Q: What are the two sequences?

A: The target is a PUA domain-containing protein from Thermofilaceae: MGEVLSAFELRALEAVILYQLGVEVRLEGASLNVRGVRSRRTSRLKQILLDGKPVITIRANDGFVVPKRDGWEFLARHSDDKRLPCVIVPGDVARFVAEGRTLFSKHVIKAEGEIYPGDEICIKSDNGEIVGSGKALLPGWEMGRIKRGKAVRTR

The starting design is a 65-residue minibinder: MVELRAESMEEIREFLKMFGIIDVKIEEIEENKWRAVDESGKRDMIIEYDPEEDVYYIYDIRRRR

All structures and binding outcomes here are computed, not measured.

Q: Where does the binder sit?

A: It lies along a target helix running through F8, A12, V16 and Y19, and reaches target L45, I58 and the D62–F64 stretch. The binder contributes V2, L4 and R5 from its first strand, E11, F15, M18 and F19 from its first helix, and loop residues R43, R63 and R65.

Q: What does S8N/F19Y/D38S/R63Y do to the binder?

A: It brings a large predicted loss, with no reliable placement on the target. F19 originally nestles against target L13, V16 and I58, where a hydroxyl may be unwelcome. However, the change also replaces R63, which touches target F64, and two residues without lasting contacts, so the cause is uncertain.

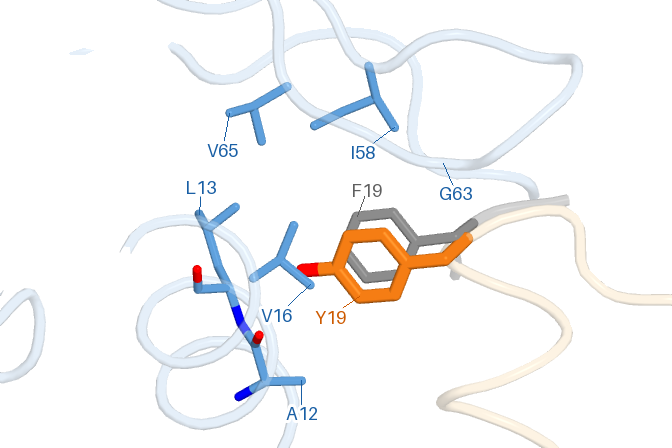
F19Y near target L13, V16 and I58, with the old side chain gray, the new one orange and target residues blue. The close-ups each come from a single predicted structure, whose polar contacts are dashed; the discussion ignores those that don't recur across predictions.

Q: How does R5H/F15H/F19L/R65L fare?

A: The predicted loss is large, and the binding position becomes uncertain. All four original residues touch the target. F15 covers target F8, A12 and V16, a nonpolar surface that may suit histidine poorly, while leucine cannot keep R65's salt bridge to target D119. No one substitution can be singled out.

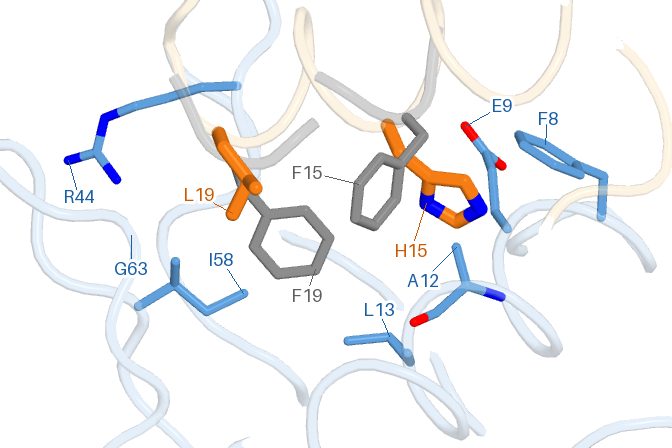
F19L and F15H overlaid on the earlier pose, near target F8, A12, L13 and I58.

Q: What about R63W?

A: That gives a predicted loss. Arginine in this tail position lies against target F64, whereas tryptophan meets target V16 and Q20. Binder V2 and I61 add contacts around target Y19, but R65 leaves target Y116. The contacts alone do not explain the decline.

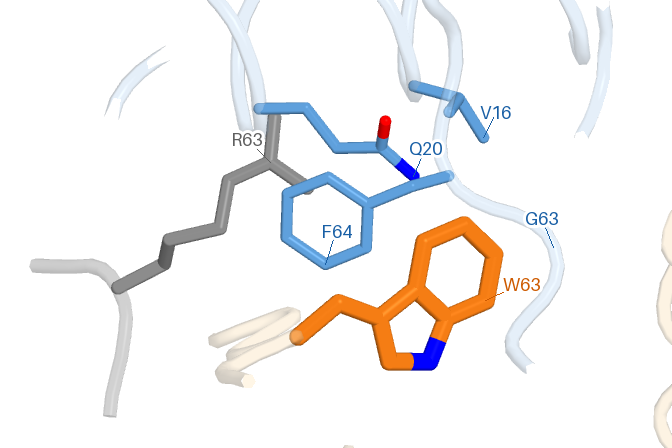
R63W near target V16, Q20 and F64, with the old binder overlaid on the new pose.

Q: And F19R?

A: This single change causes a large predicted loss, and no dependable pose remains. It puts a charged group where a ring lay against target L13, V16 and I58. Burying a charge among such oily side chains is costly, which probably explains the result.

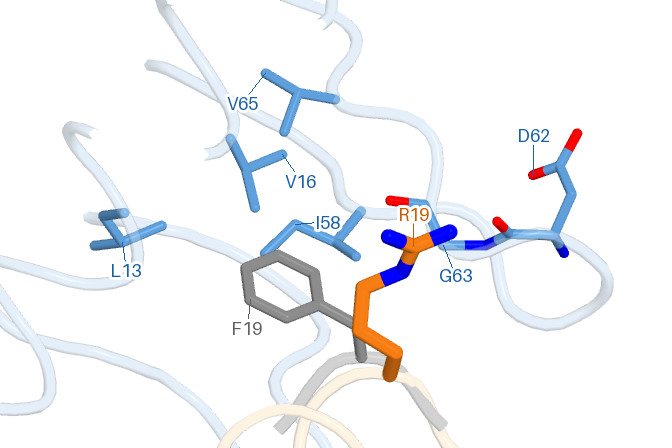
F19R overlaid on the earlier pose, near target L13, V16 and I58.

Q: What happens with R5H/A6G?

A: Again the predicted loss is large, with no convincing complex. R5 hydrogen-bonds to target R11 through its backbone, and A6 only grazes target F8, so side-chain contacts explain little. Glycine's flexibility might loosen the first strand.

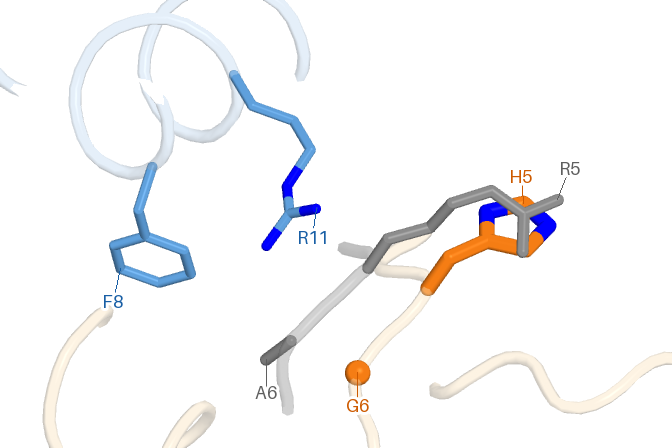
R5H and A6G near target F8 and R11.

Q: How about E14K/F15H/K17I/R63K?

A: A large predicted loss follows, and the binder cannot be placed with confidence. E14 and K17 only brush the target, while R63 touches target F64. Making F15 polar against target F8, A12 and V16 is again a plausible cause, though it is not tested alone.

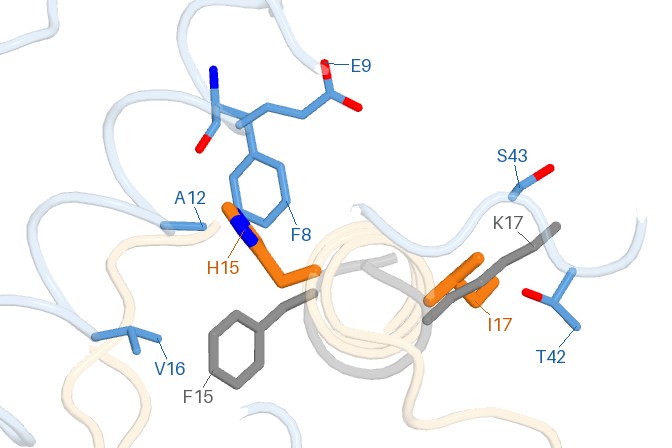
F15H and K17I overlaid on the earlier pose, near target F8, A12, V16 and S43.

Q: What comes of D44N/D60L?

A: It yields a predicted gain and becomes the parent sequence. Neither aspartate holds a lasting target contact. L60, on the fifth strand, now rests on target A15 and Y19, and loop residue N44 grazes that tyrosine. Binder V2 also reaches target A15 and L18. Uncharged residues plausibly suit this hydrophobic patch, although the pair shares the credit.

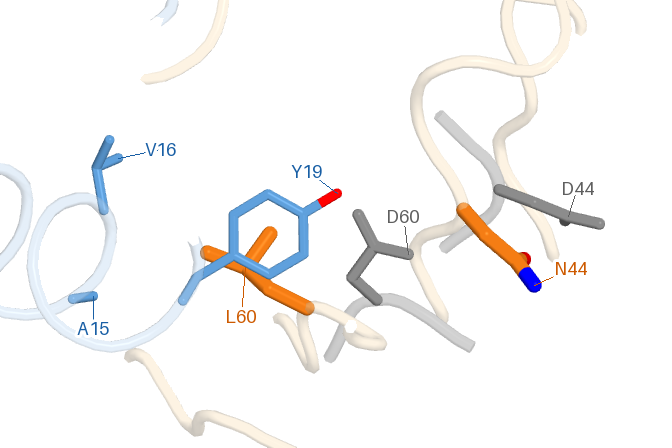
D60L and D44N near target A15 and Y19, with the old binder overlaid on the new pose.

Q: What does L4S/R5E/E14W/L60M do?

A: The result is a large predicted loss, without a trustworthy pose. Small, polar serine probably cannot replace L4 against target F8, R11 and A12. The other substitutions also alter interface residues: R5 at target R11, E14 at target F8 and E9, and L60 at target A15 and Y19.

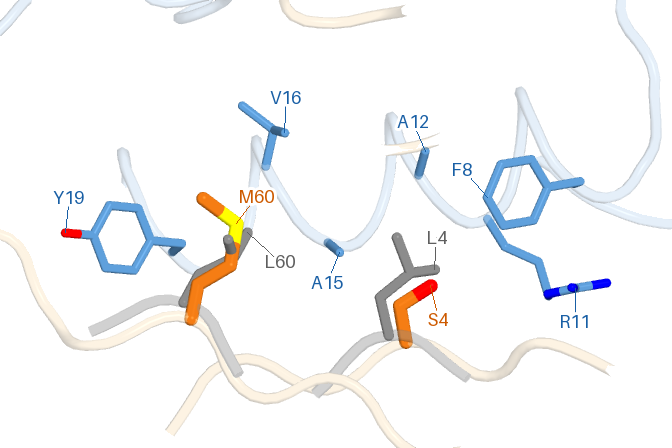
L4S and L60M near target F8, A12, A15 and Y19.

Q: And M18E?

A: It registers a predicted loss. Methionine lies against target E9, A12 and L45, with a backbone hydrogen bond to L45. Glutamate still touches target L45 and forms a salt bridge with target R38, but loses that hydrogen bond and approaches the like-charged target E9. These costs seem to outweigh the new bridge.

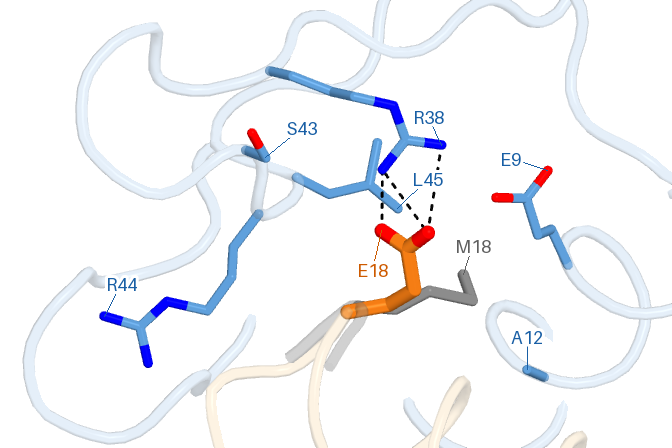
M18E near target E9, R38 and L45.

Q: How does A6V/R43L turn out?

A: The pair produces a large predicted loss. Valine sits more firmly on target F8 than alanine does. Leucine, however, keeps neither R43's hydrogen bond to the target D62 backbone nor its contact with target F64, and binder M18's backbone bond also disappears. Position 43 may need a hydrogen-bond donor.

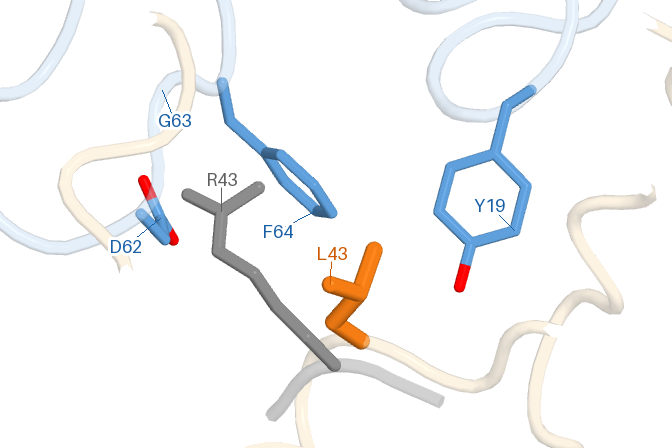
R43L near target D62 and F64.

Q: What about E14Y/N44D/L60D/I61G?

A: There is a large predicted loss, even though Y14 hydrogen-bonds to target E9 and R38. D60 trades leucine's packing on target A15 and Y19 for a hydrogen bond to that tyrosine, while positions 44 and 61 lose their light touch on it. Restoring both aspartates reverses the earlier improvement and probably contributes, and glycine may add unhelpful flexibility.

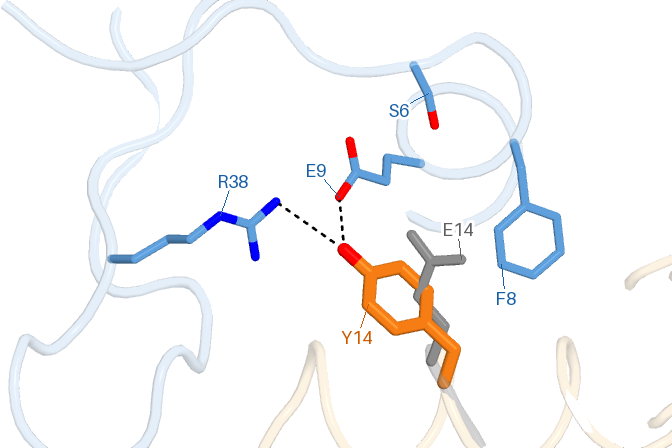
E14Y near target F8, E9 and R38.

Q: And E11V/K17V?

A: Here the predicted loss is large, and no clear binding arrangement emerges. E11 lies against target F8 and K17 against target S43. Valine is shorter than either and favors helices less, so it could weaken both the contacts and the first helix.

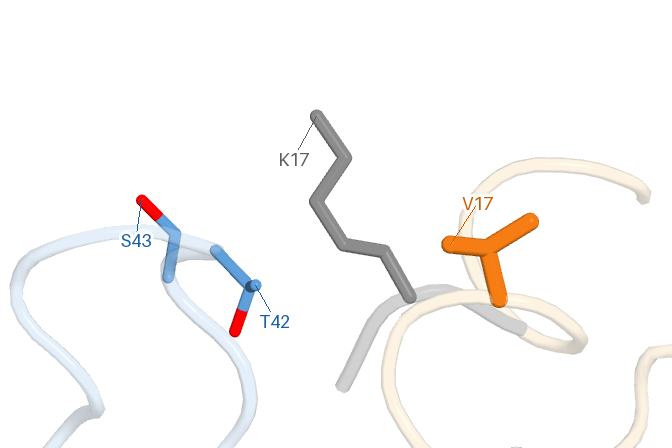
K17V near target T42 and S43.

Q: What does R43W do?

A: It delivers a large predicted gain and is carried forward as the parent sequence. Like arginine, tryptophan hydrogen-bonds to the target D62 backbone, but its broad ring also covers target V16, Y19, Q20 and G63. Neighboring binder K42 gains a backbone hydrogen bond to target Y19. Combining a donor with a large nonpolar face appears to suit this spot.

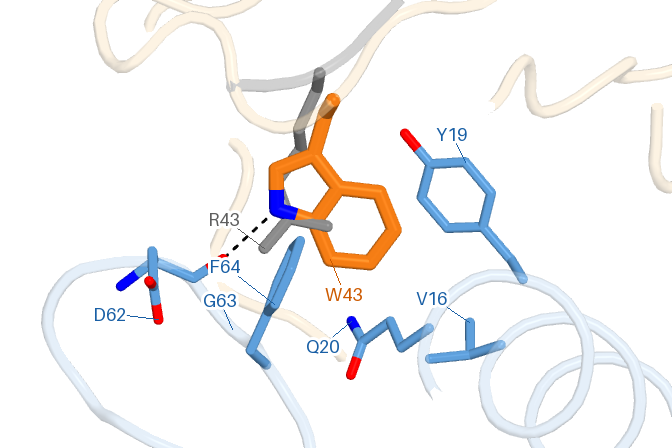
R43W near target V16, Y19, Q20 and D62.

Q: How does K17M/F19L compare?

A: Predicted binding is essentially unchanged, so the parent sequence stays. M17 swaps lysine's contact with target S43 for a backbone hydrogen bond to target R44. L19 gives up the packing on target L13, V16 and I58 but forms a backbone bond with target G63. In this setting, at least, a smaller hydrophobic residue is tolerated at 19.

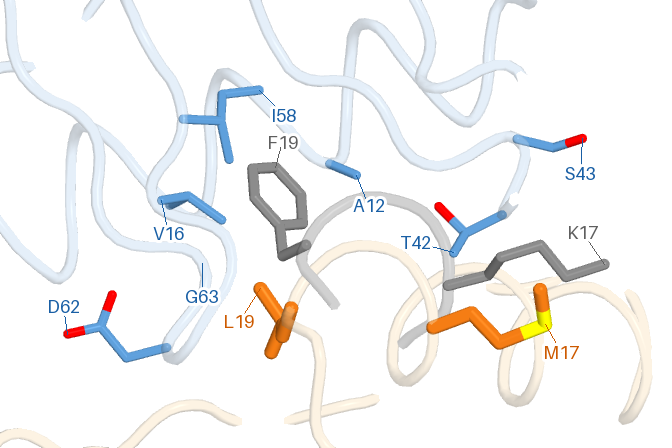
F19L and K17M near target V16, S43, I58 and G63.

Q: What happens with K42R/W43R?

A: The outcome is a large predicted loss. R43 keeps the bond to the target D62 backbone but loses the ring's packing, so hydrogen bonding alone seems unable to match tryptophan. R42 only skims target D62, whereas K42 forms a salt bridge with it and touches target F64 and Y19. Both substitutions may contribute.

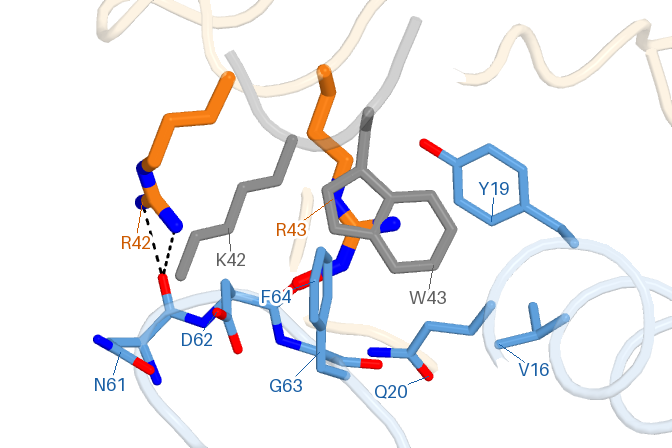
W43R and K42R near target Y19, D62 and F64.

Q: And E14H/L16F/D23L/E39K?

A: This set earns a predicted gain and becomes the parent sequence. H14 keeps glutamate's packing on target F8 and E9 while replacing a clash of like charges with a hydrogen bond to target E9. That is the likeliest explanation, since positions 16, 23 and 39 make no lasting target contact before or after, though they could act indirectly.

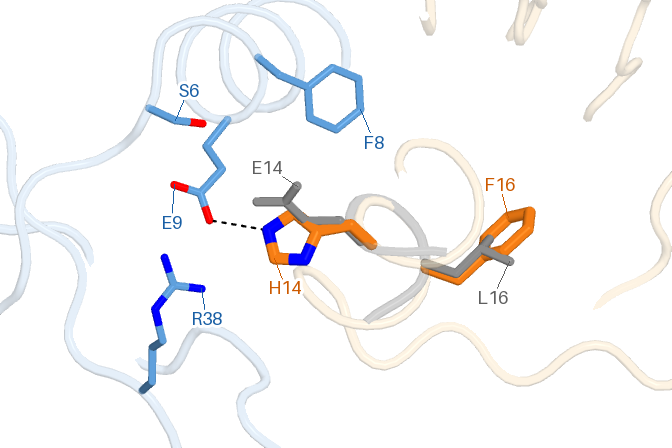
E14H and L16F, with target F8, E9 and R38.

Q: What does L60P do?

A: It leads to a large predicted loss. Proline still touches target Y19, as leucine does, but hydrogen bonds from binder N44 and R62 to that tyrosine vanish, and W43 leaves target G63. Proline lacks a backbone NH and may distort the fifth strand, displacing its neighbors.

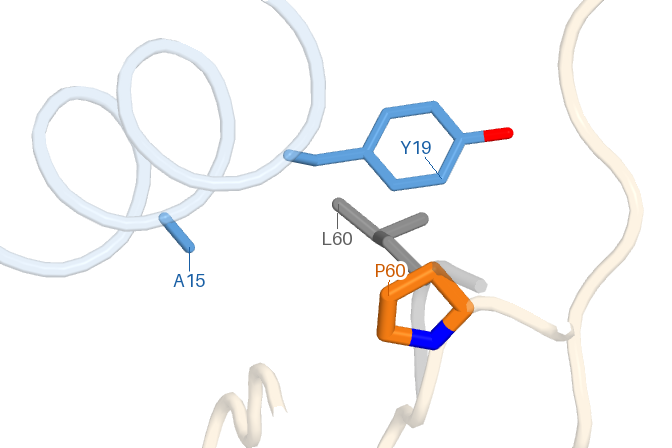
L60P near target A15 and Y19.

Q: Which design is best overall?

A: The one carrying E14H/L16F/D23L/E39K/R43W/D44N/D60L, which shows a large predicted gain over the start and a confidently modelled interface: MVELRAESMEEIRHFFKMFGIILVKIEEIEENKWRAVDKSGKWNMIIEYDPEEDVYYIYLIRRRR

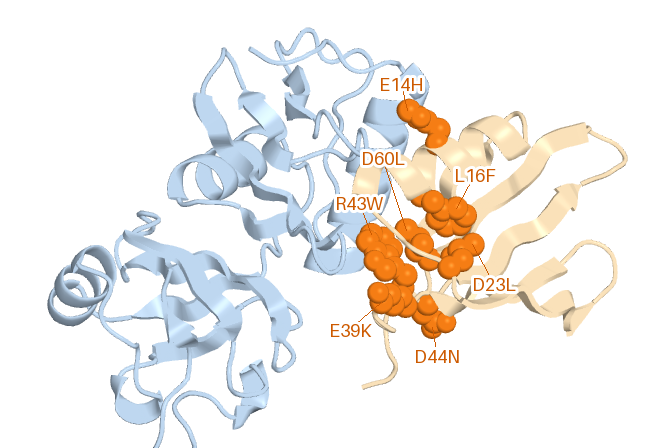
The final complex, with the target pale blue, the binder pale orange and side chains that differ from the start as orange spheres.

Q: What does this target want from a binder?

A: The predictions favor hydrophobic cover along the target helix: binder L4 and F15 over target F8 and A12, M18 beside target L45, and F19 against target L13, V16 and I58. Leucine can serve at 19 in a design that also has M17 and W43.

The clearest single preference is tryptophan at 43, which packs on target V16 and Y19 while hydrogen-bonding to the target D62 backbone. Binder V2, K42, N44 and L60 help surround target Y19, with K42 also pairing with target D62. Histidine at 14 appears to suit target E9, although it is only tested alongside other substitutions.

The predictions argue against arginine at 19, glutamate at 18, proline at 60 and tryptophan at 63. Less certainly, because the evidence comes from combined changes, they disfavor polar residues at 4 and 15, aspartates at 44 and 60, leucine at 43, and valines or glycine in the first helix or strand respectively.